The target was cAMP factor from Peptostreptococcus russellii.

Target sequence: MIHCGKTISIATTELTNKIQKAHIEIGLEITKAVAKAINPFESVEGLKEEESVLDSLIEKVSTYPDLTADDTATIYYKSKLDKTIWNTRINRDKYILNKKSFETYKELNKAITKAVGIQLNPASKCIDIDNAITNLNLAYETALSSK

Starting minibinder: SDEDIEERLIAAAARIWYAITVGARDQGLSKEFILSQALDFYEQVKEKAEDEDDEEVIEIAEKIYKVYIKRLEEDD

Computed backbone of the complex, before any changes:
């Protein structure tokens, strides 16, 4: 795999805010590079051309639009919700479980389940992720403030 | 051998797919989330390869995916 380290570094640092199309195109081109590399009829020059194609694609996708509210959330975007879900579970076990009513605990668990559903839904938009974070944090604060 | 070379290339590609998807954010992410996103990423790559009618690329994508999820499932 020619330039694997450079490709990984560029892909992880330059793709963070780009639309999902950018990630998929890089993934596909890596797959094509493997297919070419195992082809016994492929020349050294052909492999160098594939490396150039990959470098050009990385540069091209860097010009792709940044994510907007209506774009499908990327895995990088969804990671914010994943952190919120885990923090809420930890705080639920520490401050809510056996310290608030069972109804309060059950309602918080419903909110957590809803947030997980939004996180795992491949059609979730960036705005849906932001709203899920806000709604889950509100549910936690409501639970924490209850008697 | 040619099979050993293919296996090494597929493993290297799986590491790159990991970097593209979760590598920058792997700290604190749940395994359930990571596995779901690996499947989603694979399906989208496969769909693009199918749009191009590239049977070899479709086959290689599946091999990369299998190594990718095996690595994730064996983690901790």
């Amino acid at each position: 795999m020619i330039h694997c380290g450079k490709t990984i570094s560029i892909a992880t640092t330059e793709l963070t805010n780009k639309i999902q199309k950018a990630h998929i195109e890089i993934g596909l081109e890596i797959t094509k590079a493997v297919a070419k590399a195992i082809n016994p009829f492929e020349s050294v020059e052909g492999l160098k051309e594939e490396e150039s194609v990959l470098d050009s694609l990385i540069e091209k996708v860097s010009t792709y639009p940044d994510l907007t509210a209506d774009d499908t959330a990327t895995i990088y975007y969804k990671s914010k919700l994943d952190k919120t879900i885990w923090n809420t579970r930890i705080n639920r076990d520490k401050y809510i479980l056996n310290k608030k009513s069972f109804e309060t605990y059950k309602e918080l668990n419903k909110a957590i389940t809803k947030a997980v559903g939004i996180q795992l839904n491949p059609a979730s938009k960036c705005i849906d992720i932001d709203n899920a974070i806000t709604n889950l944090n509100l549910a936690y604060e409501t639970a924490l403030s209850s008697k | 051998s040619d099979e050993d070379i293919e296996e090494r290339l597929i493993a290297a590609a799986a590491r790159i797919w990991y970097a593209i998807t979760v590598g920058a954010r792997d700290q604190g992410l749940s395994k359930e989330f990571i596995l779901s996103q690996a499947l989603d990423f694979y399906e989208q790559v496969k769909e693009k390869a199918e749009d191009e009618d590239d049977e070899e690329v479709i086959e290689i994508a599946e091999k990369i995916y299998k190594v990718y999820i095996k690595r994730l499932e064996e983690d901790d």

All structures here were predicted, and every verdict on binding was computed from them rather than measured.

## Round 1: I16M and I20W

Swapping I16M and I20W into the binder's first helix left it about as likely to bind, by the model. Met16 kept target Ile30 but traded Cys4 and Ile8 for Met1 and Gly5. The larger Trp20 retained target His23 and Ile26, added Ile8, Thr12 and Leu15, and made a backbone hydrogen bond to Tyr76, while binder Ala19 lost Ile8. Gains and losses may have cancelled, and the starting design remained the baseline.

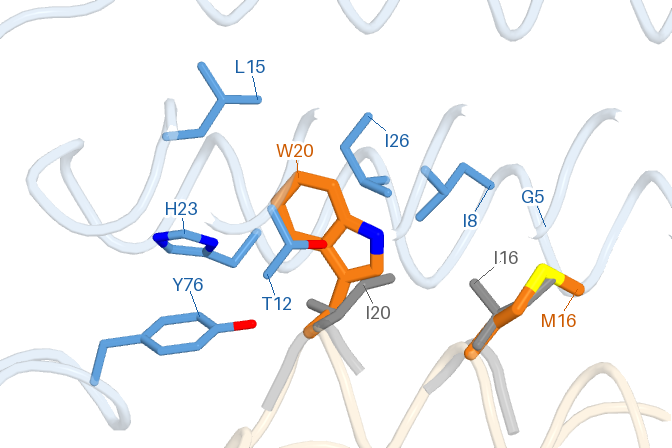
I16M and I20W, with old side chains gray, new ones orange, and target residues including Ile8, His23 and Tyr76 blue. In every panel, a dashed line is a polar contact in that particular model; a bond that most other predictions lack is treated as absent in the text.

## Round 2: A13R and F33Y

With A13R in the first helix and F33Y in the second, the model judged binding far less likely. Ala13 had grazed target Ile30 and Val34, while Phe33 had nestled among Ile75, Lys78, Asp82 and Gln119. The variant could not be placed reliably. Either swap may have added unwelcome bulk and polarity, and neither was kept.

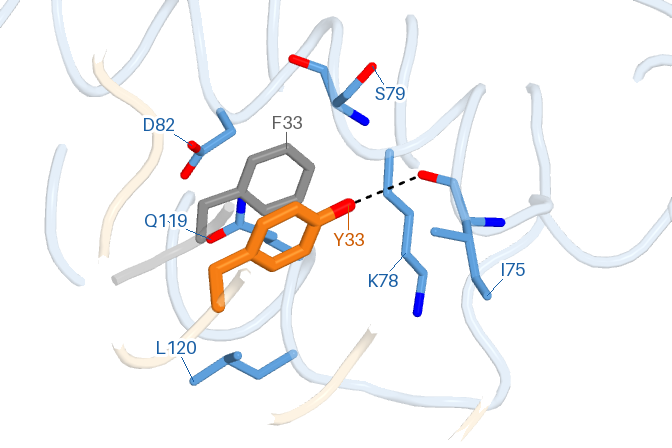
F33Y among target Ile75, Lys78, Asp82 and Gln119.

## Round 3: L9A and I16N

Two first-helix swaps, L9A and I16N, made the design more likely to bind, by the model, and set a new baseline. Leu9 had rested on target Ala37, whereas Ala9 only brushed Val34 and Ile38. Asn16 kept target Ile8 and Ile30 but lost Cys4. Reduced packing did not explain the gain, and this round alone could credit neither swap.

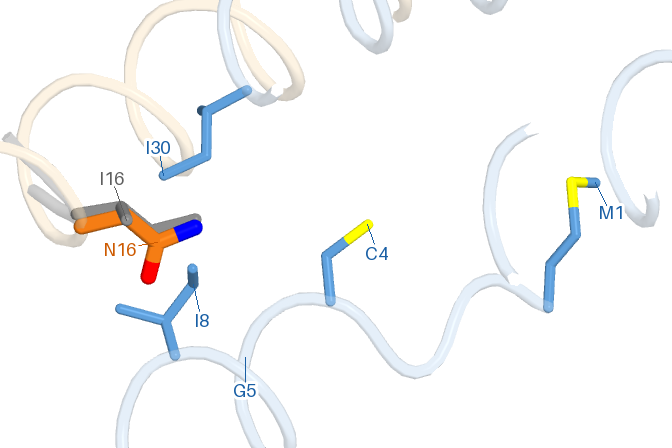
I16N near target Cys4, Ile8 and Ile30.

## Round 4: A49G

The second-helix swap A49G lowered the predicted likelihood of binding and was dropped. Both residues lay just within reach of target Leu28, but binder Val57 lost its packing against target Thr31. Glycine favors helices much less than alanine does, so it may have loosened this segment.

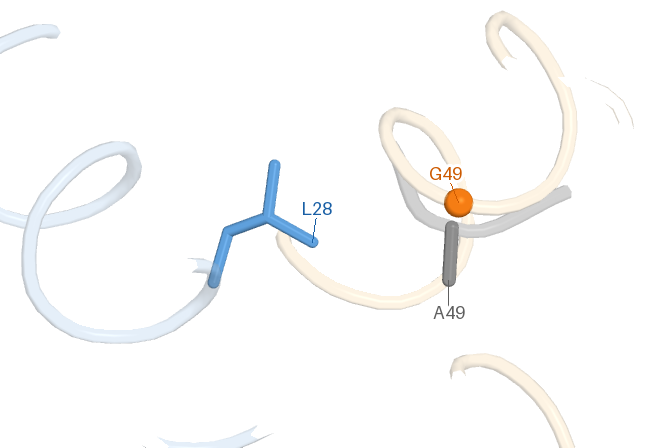
A49G beside target Leu28.

## Round 5: E52D

After E52D in the second helix, the modelled chance of binding was essentially unchanged. The shorter aspartate preserved the salt bridge to target Lys32, suggesting that charge mattered more than reach. Binder Ile20 lost a backbone hydrogen bond to target Tyr76 that was present in the baseline. Glu52 stayed.

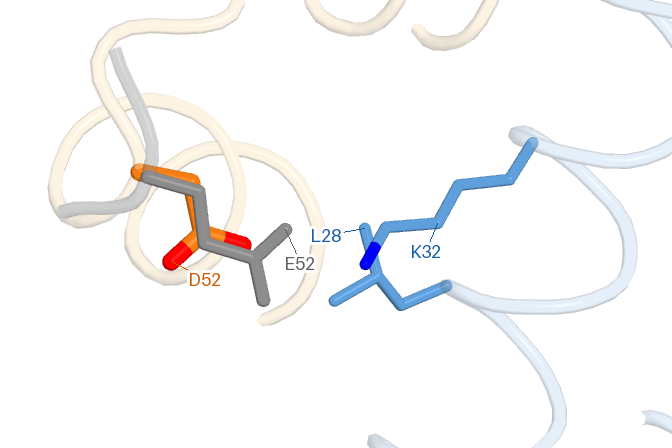
E52D with target Leu28 and Lys32.

## Round 6: A49N

A49N made the design far less likely to bind, by the model. Ala49 had lightly touched target Leu28, but the variant gave no trustworthy arrangement to compare. Since both glycine and asparagine fared poorly, this position probably suited a small residue with a strong helical preference, and alanine remained.

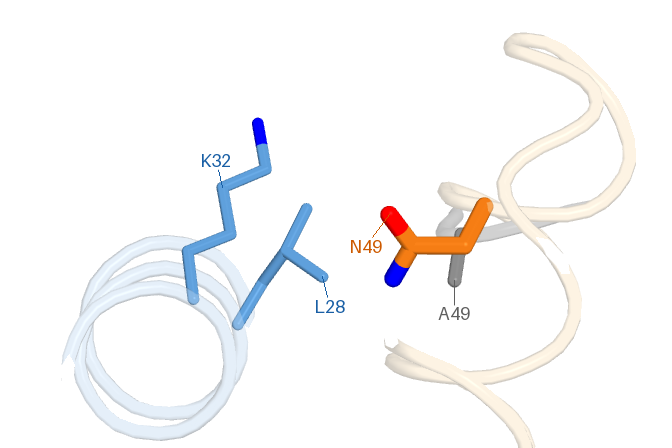
A49N laid onto the earlier design's pose, near target Leu28 and Lys32.

## Round 7: F41M

The model rated F41M, in the second helix, less likely to bind than the baseline. Phe41 had lain against target His23, Ile24 and Gly27, which methionine only skimmed, and binder Ile20 lost its backbone hydrogen bond to target Tyr76. A flat ring probably covered the surface at Gly27 better than a flexible chain could, and Phe41 was retained.

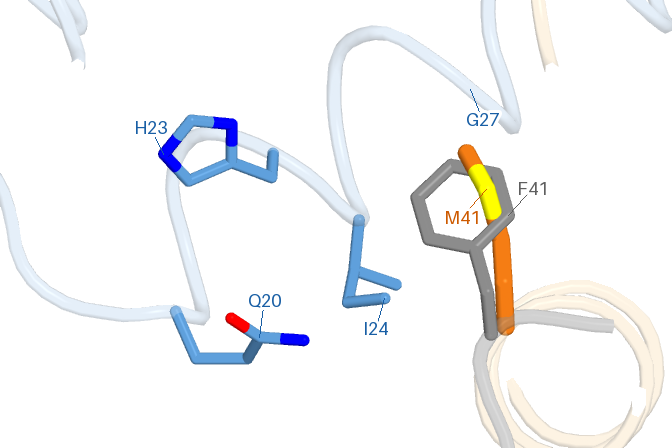
F41M facing target His23, Ile24 and Gly27.

## Round 8: L29F and F41E

Pairing L29F, in the loop after the first helix, with F41E made predicted binding far less likely. Residue 29 moved from target Ser79 and Asp82 to Gln119 and Leu120. Glu41 left the patch around target Gly27 and hydrogen-bonded to Tyr76. Binder Trp17 lost its hydrogen bond to Gly27, and Ile20 lost target Ile26 and Tyr76. These changes suggested a shifted binder, though neither swap could be blamed alone, and both were discarded.

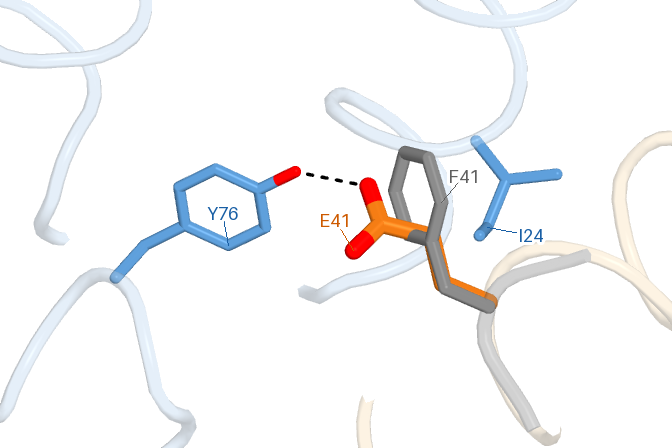
F41E near target Ile24 and Tyr76, with the old binder laid onto the new pose.

## Round 9: K48A

With K48A in the second helix, binding became more likely, by the model, and the swap joined the baseline. Lys48 had only marginal contact with target Ile24 and Leu28, as did alanine. Binder Gln44 gained a hydrogen bond to target Gln20, while Phe41 lost target Ile24. Removing a long, charged chain beside hydrophobic residues may have let the helix settle differently.

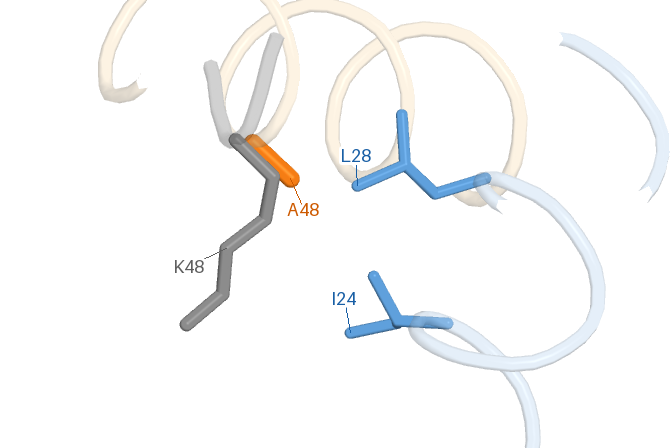
K48A beside target Ile24 and Leu28.

## Round 10: I5R

I5R, early in the first helix, made no clear difference to the predicted chance of binding. Ile5 had scarcely met target Ala37, whereas arginine hydrogen-bonded to its backbone. A bond at the rim competes with water and may have been worth little, and the baseline stood.

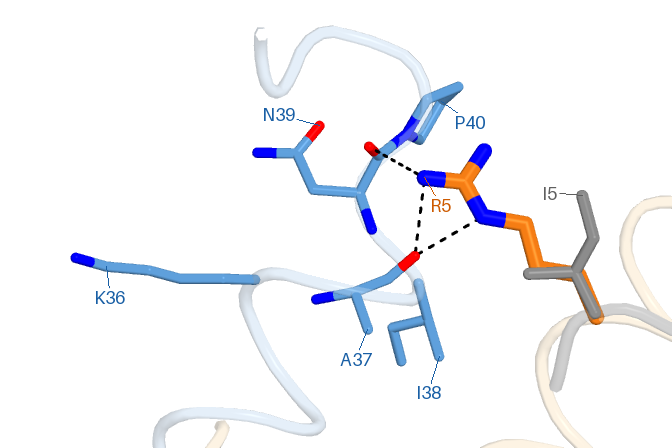
I5R near target Lys36, Ala37 and Ile38.

## Round 11: R25V

The loop swap R25V yielded a design more likely to bind, by the model, and was carried forward. Arg25 had no persistent target contact in the baseline, but valine packed against target Ser79. Binder Ile20 meanwhile lost target His23. A compact side chain that found a surface apparently served better than a long, mobile one.

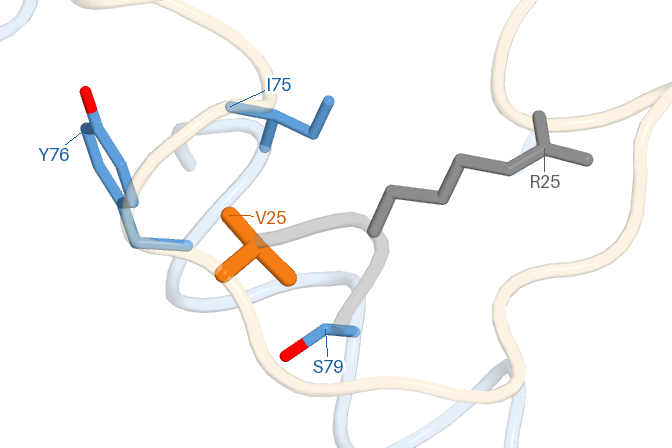
R25V near target Ile75, Tyr76 and Ser79, with the old binder laid onto the new pose.

## Round 12: A12V and T21Y

Together, A12V and T21Y in the first helix reduced the modelled likelihood of binding. Residue 12 made no lasting target contact in either form. Tyr21 pressed on target Ile75, which threonine had only grazed, and hydrogen-bonded to Gln20. However, binder Asn16 and Phe41 lost target Ile30 and Gly27, respectively. The new contacts may have displaced more useful ones, and the pair was dropped.

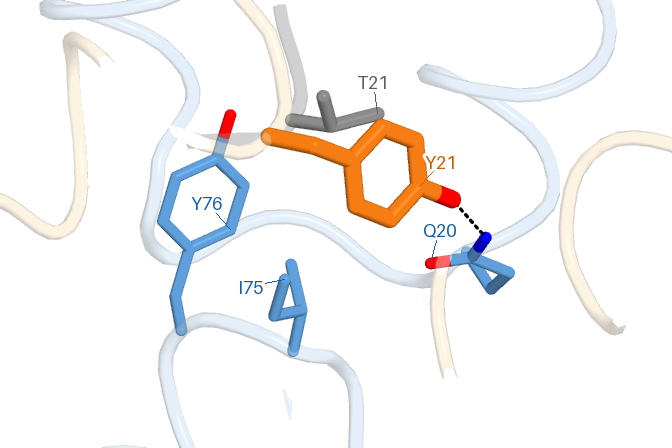
T21Y among target Gln20, Ile75 and Tyr76.

## Round 13: N16I

N16I restored the starting residue and left the design less likely to bind, by the model. Ile16 held target Ile30 but not Ile8. Binder Trp17 lost Ile30 and Gln44 lost its bond to Gln20, although binder Ala24 and Phe41 gained target Thr16 and Ile24. This single reversal supported keeping Asn16, perhaps for how it seated the binder as a whole.

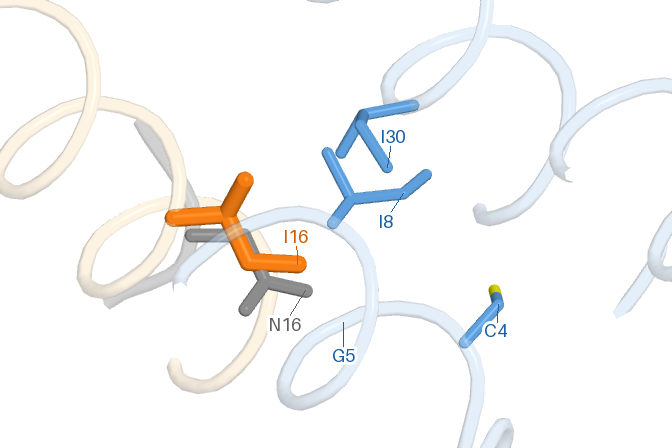
N16I near target Cys4, Ile8 and Ile30.

## Round 14: N16Q and I60T

Combining N16Q with the third-helix swap I60T made binding less likely in the model, and neither was adopted. Gln16 still met target Ile8 and Ile30, and Thr60 still met Thr31, Val34 and Ala35. Binder Ile20, Phe41 and Ile64 gained contacts, while Gln44 lost its bond to target Gln20. Polar threonine may have suited its largely nonpolar patch poorly, but the contacts did not settle the cause.

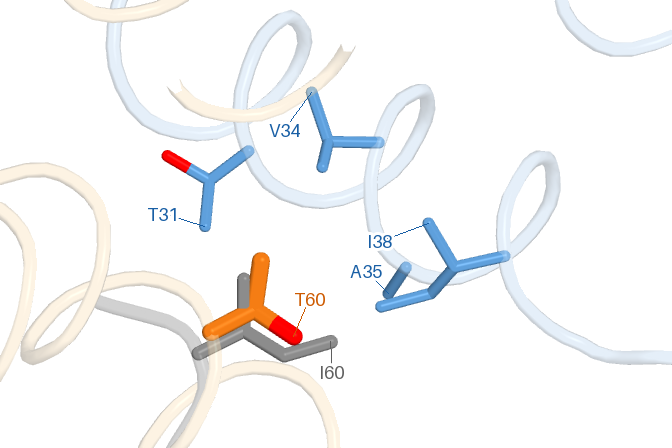
I60T against target Thr31, Val34 and Ala35.

## Round 15: E52R

The charge reversal E52R was predicted to make binding less likely. Arginine packed against target Leu28, but the salt bridge to Lys32 gave way to two neighboring positive charges. New contacts by binder Ile20 and Phe41 did not compensate. Given that aspartate had been tolerated, the position appeared to favor an acid, and Glu52 remained.

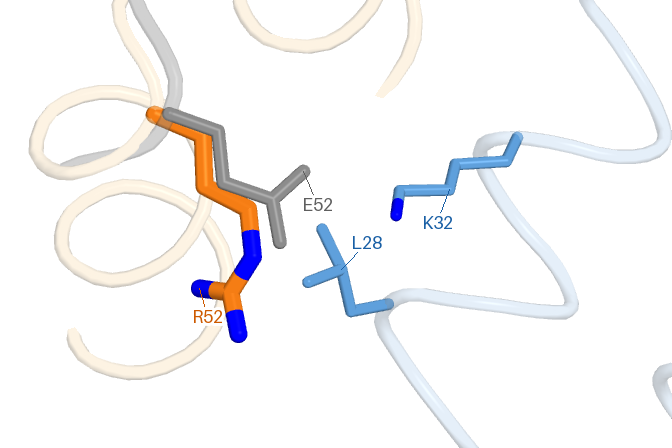
E52R with target Leu28 and Lys32.

## Round 16: W17T

By the model, W17T in the first helix was less likely to bind than the baseline. Tryptophan had hydrogen-bonded to the backbone of target Gly27 and packed against Ile30, while threonine hardly reached either. Binder Asn16 and Phe41 also lost Ile30 and Gly27, respectively, though Leu29 gained target Lys83. The large indole probably helped organize this patch, and it was retained.

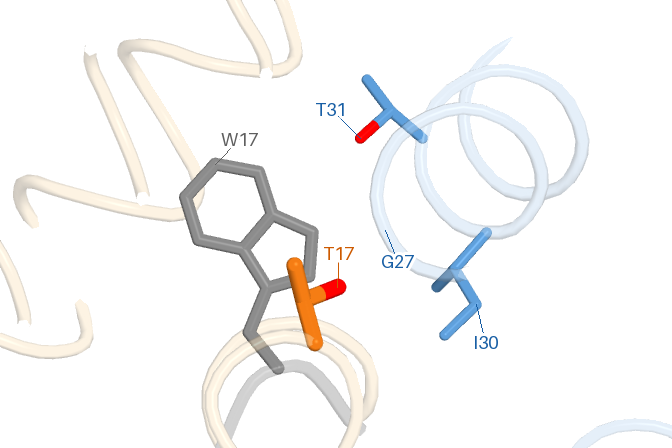
W17T facing target Gly27, Ile30 and Thr31.

## Round 17: Q44F

Q44F in the second helix left the computed likelihood of binding about level. Phenylalanine kept target Ile24 and replaced the hydrogen bond to Gln20 with packing against Gln20 and Pro122. The exchange seemed roughly even, and the baseline kept Gln44.

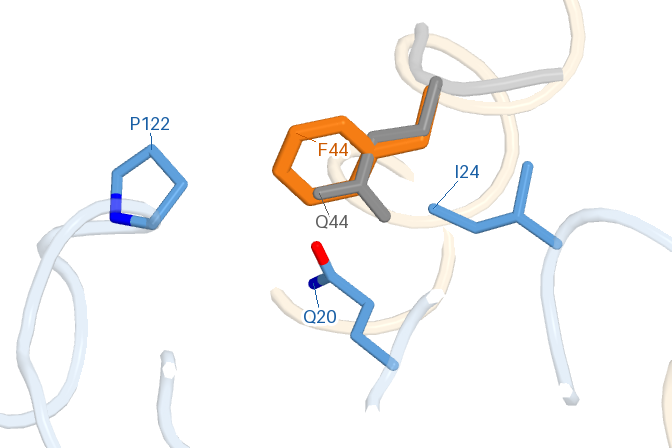
Q44F among target Gln20, Ile24 and Pro122.

## Round 18: I20E and F41Q

With I20E and F41Q, the design was far less likely to bind, by the model. Glu20 kept target Ile8 but lost Ile26, gaining Thr12 and a backbone hydrogen bond to Tyr76. Gln41 left target His23 and Gly27 and only brushed Ile24. Binder Asn16, Trp17 and Ile64 also lost contacts. Replacing two hydrophobic side chains with polar ones probably disrupted the central packing, and both swaps were rejected.

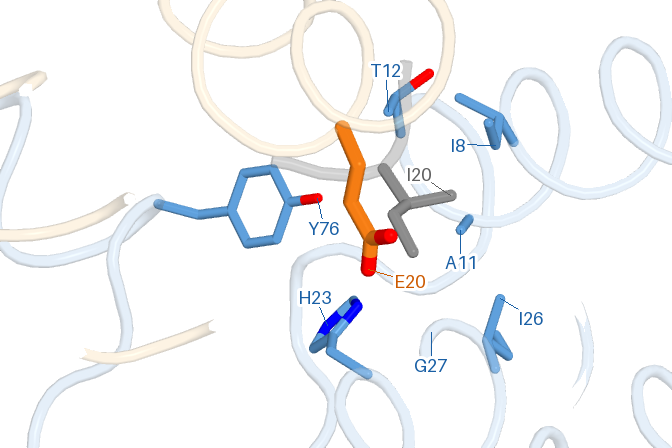
I20E near target Ile8, Thr12, Ile26 and Tyr76.

## The final design

The best design was the baseline from round 11, carrying L9A, I16N, R25V and K48A. It had a confidently predicted interface and was far more likely to bind than the start, by the model.

Final sequence: SDEDIEERAIAAAARNWYAITVGAVDQGLSKEFILSQALDFYEQVKEAAEDEDDEEVIEIAEKIYKVYIKRLEEDD

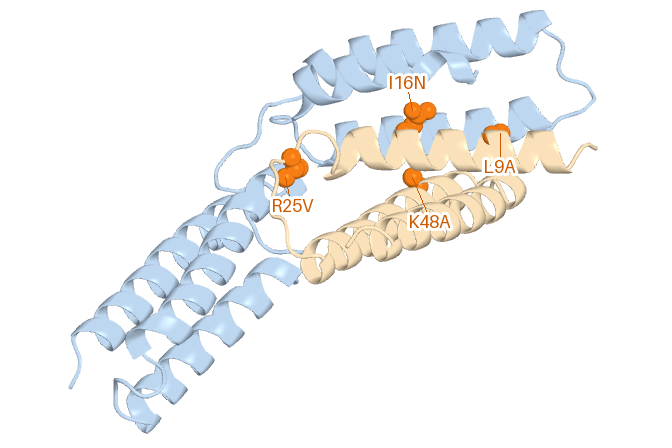
The final complex, with the target pale blue, the binder pale orange and the changed side chains as orange spheres.

The predictions favored a hydrophobic center, with binder Trp17, Ile20 and Phe41 covering target His23, Ile26, Gly27 and Ile30. Around it, they preferred asparagine at binder position 16, compact valine at 25, alanine at 48 and 49, and an acid at 52 facing target Lys32. Position 44 accepted either glutamine or phenylalanine.

Binder Leu29, Ser30 and Phe33 held the region around target Asp82, and binder Ile60 covered target Thr31, Val34 and Ala35, though none was tested alone. The predictions argued against removing the rings at 17 and 41, making 20 and 41 polar together, placing glycine or asparagine at 49, or putting a positive charge at 52.